Client: The target is a DUF305 domain-containing protein, with this sequence: MTKSLLFLLALTFGGAVAARAQHHPASAPPMPGMAGMHMNHGMAAPGTPVAAFQHGMDSVMVVMDEGMRRMTGATPNDIDASFAAMMLPHHQGAVDMARLQLLYGKDPALRRLAQSIIAEQQVEIQQMAAWLKQHPVASQSSGK

The starting minibinder is: PNPEGMTPEERKESKREAVQSLAEAFVKIAKKRGTLHEPEKLIEFFREYMENMPGFEDVQEEAMEIFEELLKEEQQ

A model of the two together, with the target as the first chain:
Amino acid sequence: MTKSLLFLLALTFGGAVAARAQHHPASAPPMPGMAGMHMNHGMAAPGTPVAAFQHGMDSVMVVMDEGMRRMTGATPNDIDASFAAMMLPHHQGAVDMARLQLLYGKDPALRRLAQSIIAEQQVEIQQMAAWLKQHPVASQSSGK
Amino acid sequence: PNPEGMTPEERKESKREAVQSLAEAFVKIAKKRGTLHEPEKLIEFFREYMENMPGFEDVQEEAMEIFEELLKEEQQ
């Protein structure tokens, strides 16, 4: 066991985001009665702060989804390991989304919420990472 | 109103405000969890987060100075 799930998740987050520039662009059409409001992530003009925010959010969603899928496949018979392994990339994604709110958002209430999300969930990430280190998941399972 | 968020100058000032408030939030969580007696571990924890926070590289040093000062204040 030369690599922990934490190393794999960290490499997957960084590498997967860079290598998978492909997004799921059809997130939502504009809702009726909201004409003139720009609610879709893929609708912002290139080179703007809104476009940078939308790109960042799409990338976080891709990395988070990939990490959660990978962890599900690694822990088919262990509920506790599955919980920790799946919640870890979910929490990392939430922290990354909150970071993007701090980079680009203006609303004081949402900025305070984002800071609280980061501080609380970083501790929870450390707790789950420590648990997983003490209970390695079975990528070594023999396939029974 | 501008739906695009902040200009570059507003973003830099907003980053400074954000790292001040973020440092305060980390101290608040440390108080809640009873870890203020281990300030060196808290500094390392906060540093590790700030070093891996894309987009905030230009305020990392300031963030660390703020956090360390807040921890000193908690020990007085």

Consultant: All the structures and binding changes here are computed predictions, not experimental observations.

Client: Binder A18, in helix 1, grazes target L102, R111 and Q115. If we make A18P, do we lose affinity?

Consultant: Yes, predicted affinity falls, and the variant has no reliable placement on the target. Proline lacks a backbone NH and probably distorts the helix.

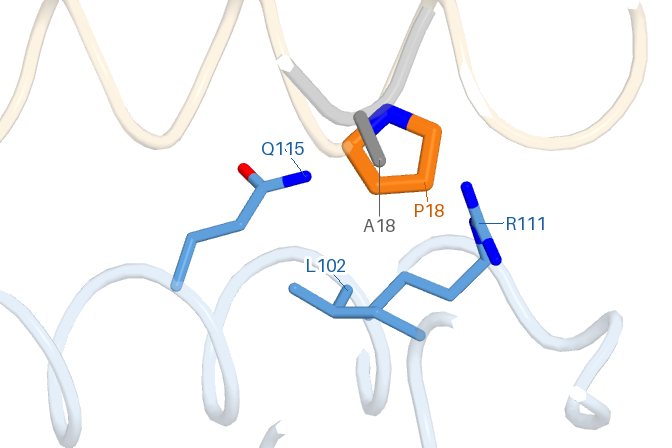
A18P laid onto the reference pose, with the old side chain gray, the new one orange, and target L102, R111 and Q115 blue. In every panel, a dashed line is a polar contact in that particular model; a bond that most other predictions lack is treated as absent in the text.

Client: Binder F26, in helix 1, rests against target I118, A119 and Q122. If F26E were made, would binding suffer?

Consultant: Yes, binding is expected to suffer, and no convincing complex emerges. Glutamate likely puts a charge where a large nonpolar side chain belongs.

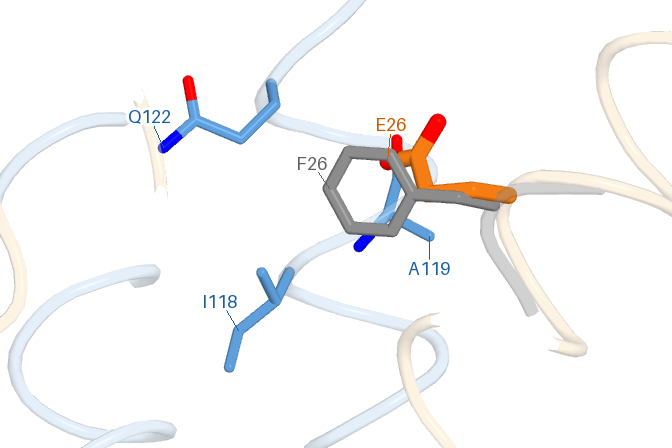
F26E laid onto the reference pose, with target I118, A119 and Q122.

Client: Binder L22, in helix 1, contacts target Q115 and I118. Does binding get worse or better with L22A?

Consultant: Far worse, by prediction, with no dependable binding mode. Alanine is probably too short to fill the space leucine occupies.

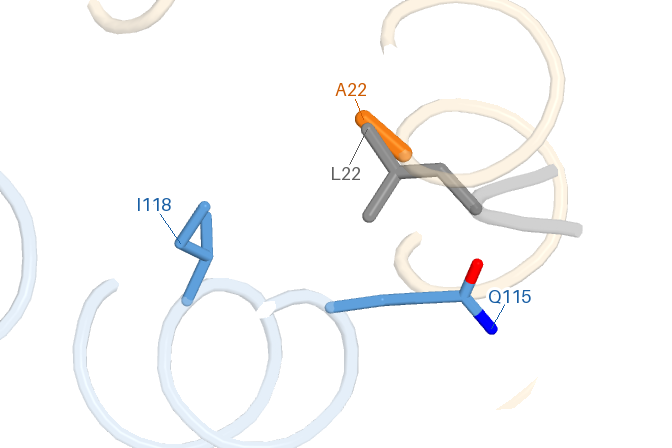
L22A beside target Q115 and I118.

Client: Binder E4, in the N-terminal loop, touches target V50. How does E4K compare with the reference, still the starting design, in affinity?

Consultant: It matches the reference closely in modelled affinity. K4 only brushes target P49 and K106, and binder G5 loses its backbone hydrogen bond to target K106. The old contacts seem to contribute little.

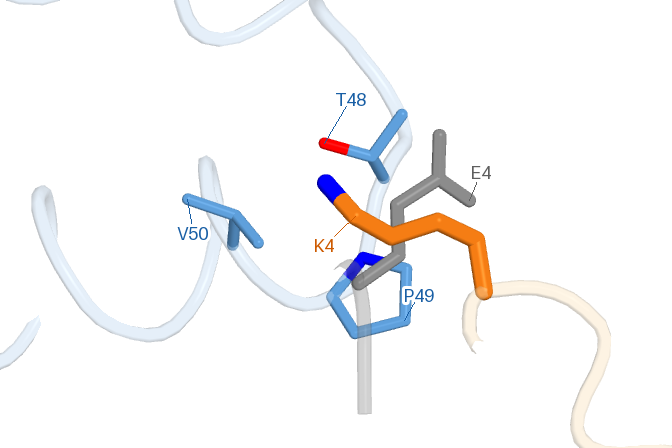
E4K near target T48, P49 and V50.

Client: Binder M6, in that loop, lies against target Y104, G105 and K106. Does M6V impair binding?

Consultant: No, predicted binding is left intact. V6 meets target P49 instead, binder A25 gains contact with target Q115, and binder G5's hydrogen bond goes. The loop apparently rearranges at little cost.

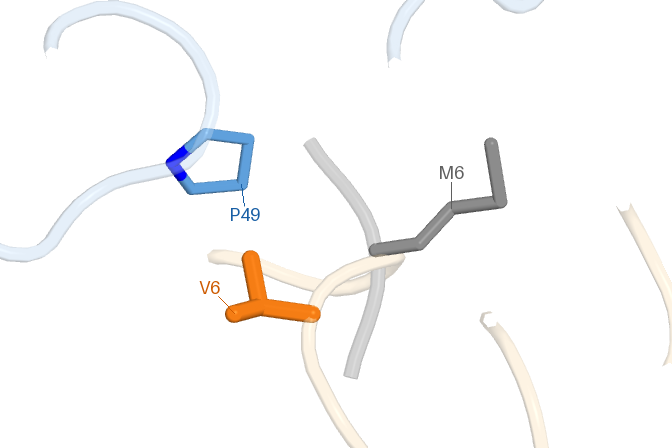
M6V near target P49, with the old binder laid onto the new pose.

Client: I'm worried F26V might wreck binding, since it removes the binder's ring from target I118, A119 and Q122. Should I be?

Consultant: Yes, binding is predicted to worsen greatly, and the binder's placement becomes uncertain. Being nonpolar seems insufficient here: valine lacks the ring's reach and broad face.

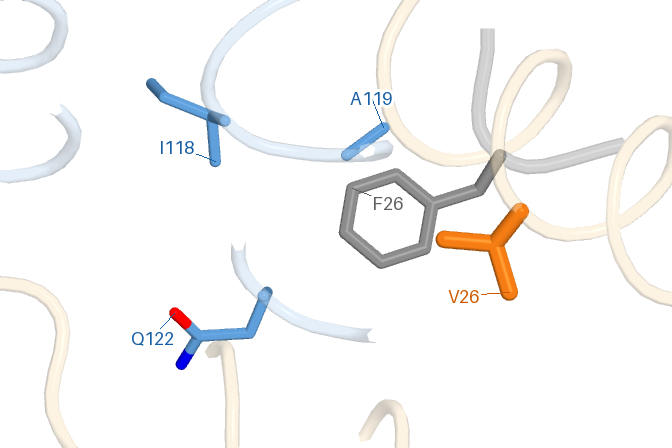
F26V beside target I118, A119 and Q122.

Client: Binder F56, in the loop after helix 2, nestles against target R99, L102 and L103. If we make F56I, do we lose affinity?

Consultant: Yes, computed affinity falls sharply, leaving no trustworthy complex. A flat ring probably covers the leucines and the arginine's stem in a way isoleucine cannot.

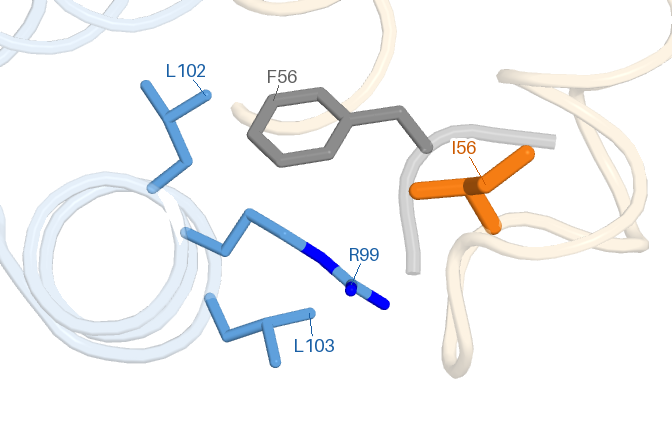
F56I beside target R99, L102 and L103.

Client: Binder G5 makes that backbone hydrogen bond to target K106. If G5E were made, would binding suffer?

Consultant: No, it is predicted to hold steady. E5 keeps no lasting contact with the target, again suggesting the bond is dispensable.

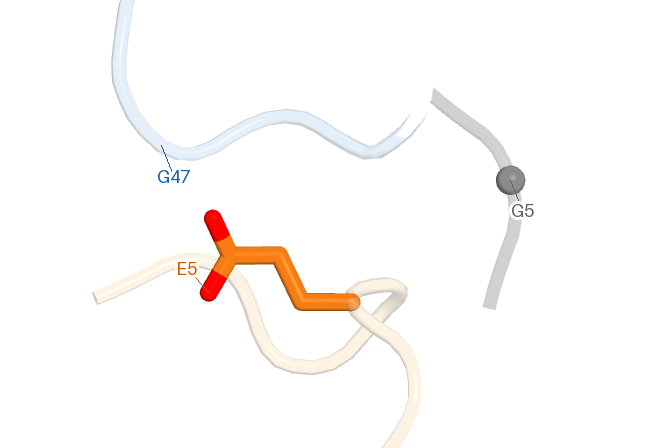
G5E near target G47, with the old binder laid onto the new pose.

Client: And is binding worse or better with G5F, which puts a ring at that same position by target K106?

Consultant: Most likely neither, according to the model. F5 finds no stable partner, while binder A25 picks up target Q115. The ring seems to have nothing to cover, and none of these neutral replacements is kept.

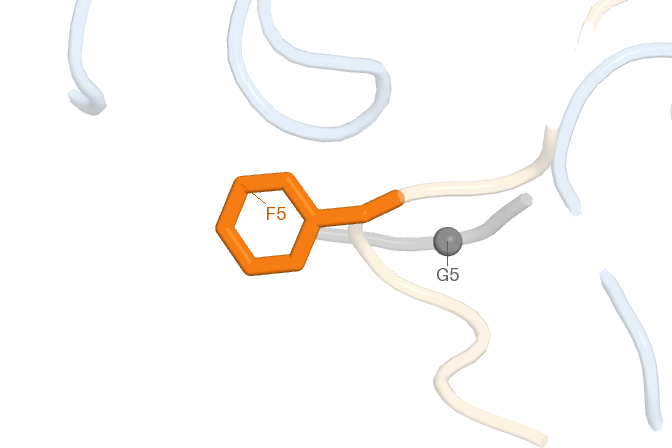
G5F, with the old binder laid onto the new pose and no target residue close enough to draw.

Client: Binder G55, in the loop after helix 2, skims target L103. How does G55W compare with the reference?

Consultant: It falls far short in predicted affinity and cannot be placed with confidence. Tryptophan may crowd the target, or the loop may need glycine's flexibility to seat neighbouring F56.

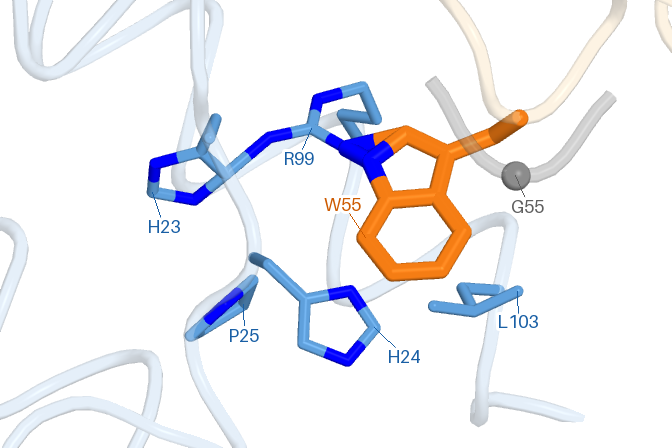
G55W with target H23, H24, P25, R99 and L103.

Client: Does L22F, enlarging the binder side chain that meets target Q115 and I118, impair binding?

Consultant: Yes, modelled binding is severely impaired, with no clear docking arrangement. Since alanine also fares badly, the site appears to need leucine's particular size and shape.

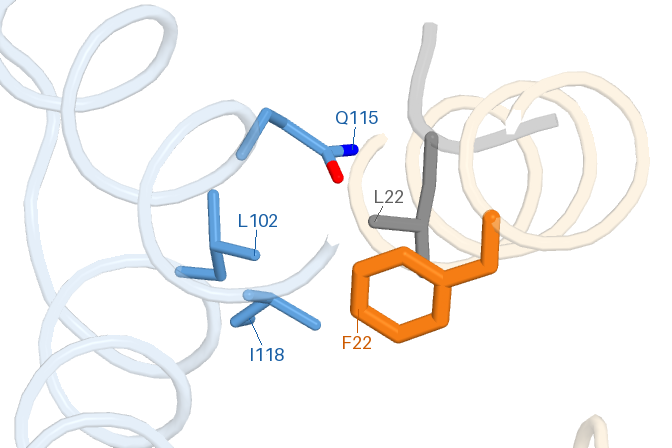
L22F beside target L102, Q115 and I118.

Client: Binder F45, in helix 2, sits against target Q122, V123 and Q126. Should I worry that F45Y might wreck binding?

Consultant: Yes, binding is predicted to worsen greatly, and no reliable complex remains. Tyrosine adds only a hydroxyl, so this spot may lack room or a partner for a polar group.

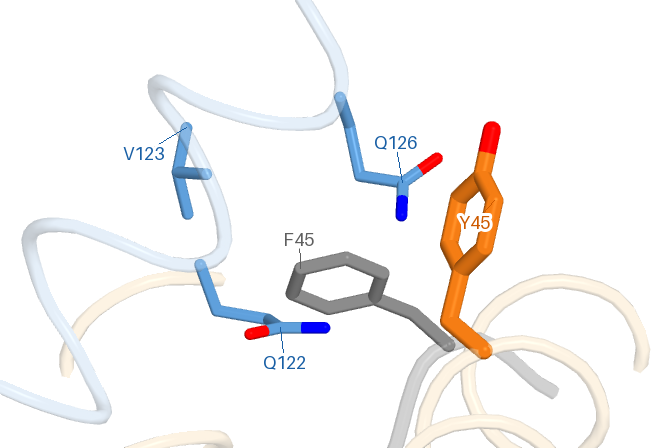
F45Y beside target Q122, V123 and Q126.

Client: Binder S14, in helix 1, makes backbone and side-chain hydrogen bonds to target R111. If we make S14F, do we lose affinity?

Consultant: No, we are predicted to gain it, and this variant becomes the reference. F14 lies against target R111 in place of those bonds, while binder G5 and M6 let go of target K106. A ring against arginine's broad, charged group may be worth more than hydrogen bonds that compete with water.

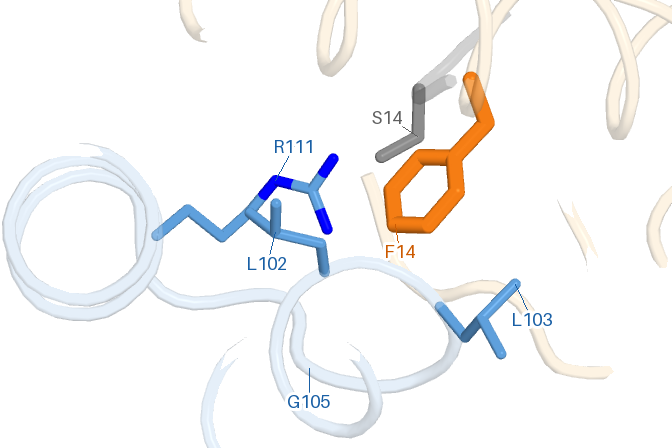
S14F with target L102, L103, G105 and R111.

Client: With S14F carried forward, would binding suffer if F45K replaced the binder's ring at target Q122, V123 and Q126?

Consultant: Yes, it is expected to suffer badly, with no credible placement. As with tyrosine, a polar tip likely suits this site poorly, and lysine also gives up the ring.

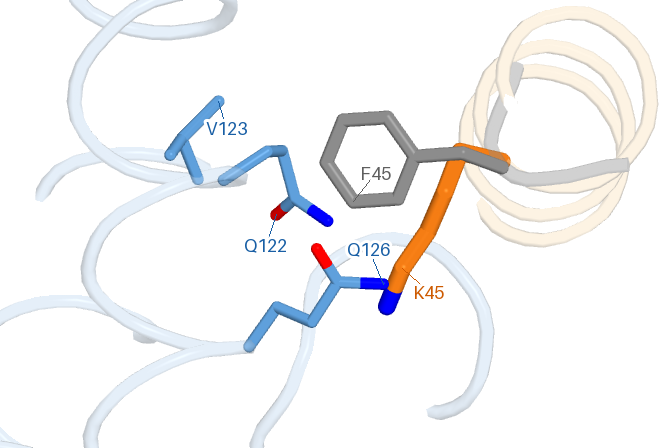
F45K laid onto the reference pose, with target Q122, V123 and Q126.

Client: Binder I29, in helix 1, contacts target A119 and E120. Does binding get worse or better with I29V?

Consultant: Better, by prediction, so the reference is now S14F+I29V. V29 touches the same residues, so the contacts don't explain the gain. The smaller side chain may simply fit more easily.

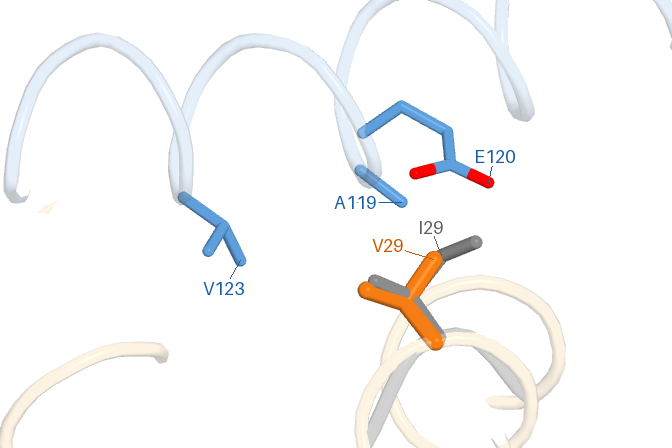
I29V beside target A119, E120 and V123.

Client: Binder F56 covers target R99, L102 and L103. How does F56R compare with this reference?

Consultant: It falls far short in computed affinity, and its binding mode is unresolved. Like isoleucine, arginine loses the aromatic fit, and target R99 may also repel it.

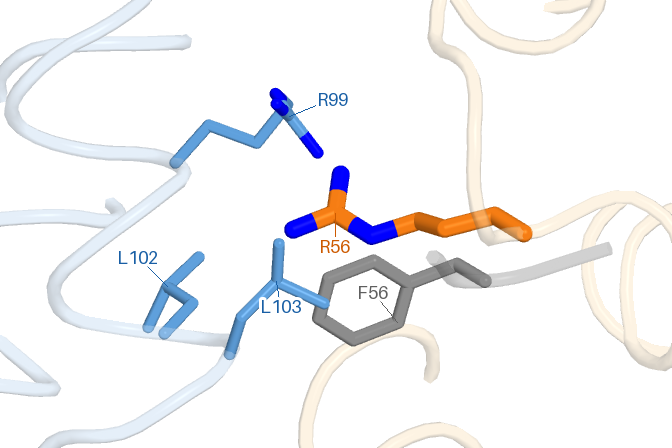
F56R beside target R99, L102 and L103.

Client: Binder S21, in helix 1, makes only glancing contact with target Q115. Does S21G impair binding?

Consultant: No, it greatly improves predicted binding and is kept. G21 still only grazes Q115, but binder E17 gains a salt bridge to target R111, and binder V29 reaches target V123. Removing the side chain may let the helix settle better against the target.

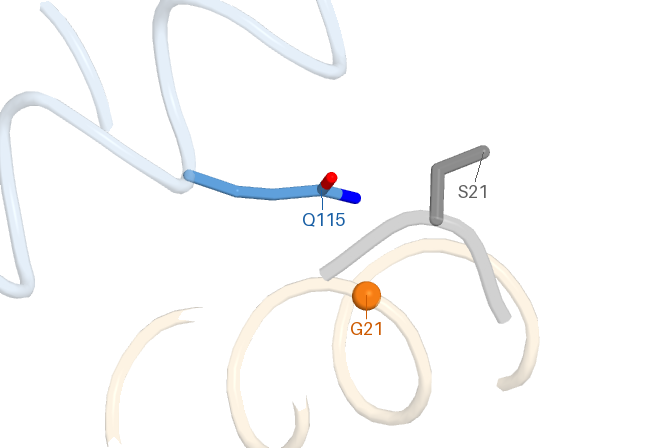
S21G beside target Q115.

Client: Which variant is best overall?

Consultant: S14F+S21G+I29V, which has a confidently modelled interface and is predicted to bind far better than the start: PNPEGMTPEERKEFKREAVQGLAEAFVKVAKKRGTLHEPEKLIEFFREYMENMPGFEDVQEEAMEIFEELLKEEQQ

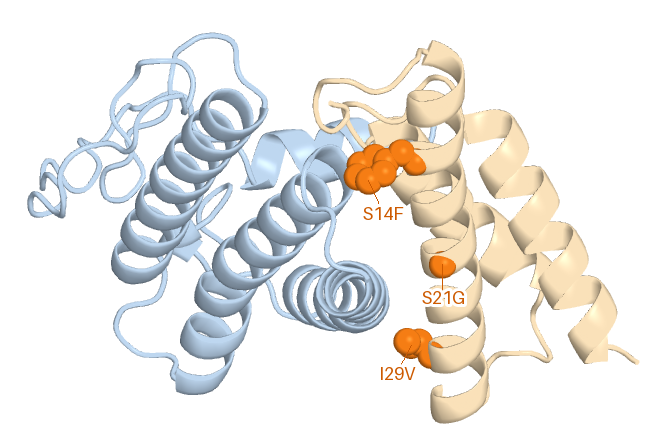
The final complex, with the target pale blue, the binder pale orange, and side chains that differ from the start as orange spheres.

Client: So what does this target want from a binder?

Consultant: The predictions favor a closely fitted nonpolar core: binder L22 on target Q115 and I118, binder F26 on target I118, A119 and Q122, binder F45 on target Q122, V123 and Q126, and binder F56 on target R99, L102 and L103. Along helix 1, they favor phenylalanine at 14 against target R111, glycine at 21 and valine at 29.

In the final model, binder E17, K32 and R33 form salt bridges with target R111, E120 and E124 respectively. Binder Y49 meets target V95, I118 and Q122, and binder M53 and P54 meet target R99. No variant tests those binder positions.

The replacements at binder positions 4 to 6 make little predicted difference. The predictions argue against proline at 18, bulk at 55, resizing L22, and trading the core phenylalanines for branched, polar or charged side chains.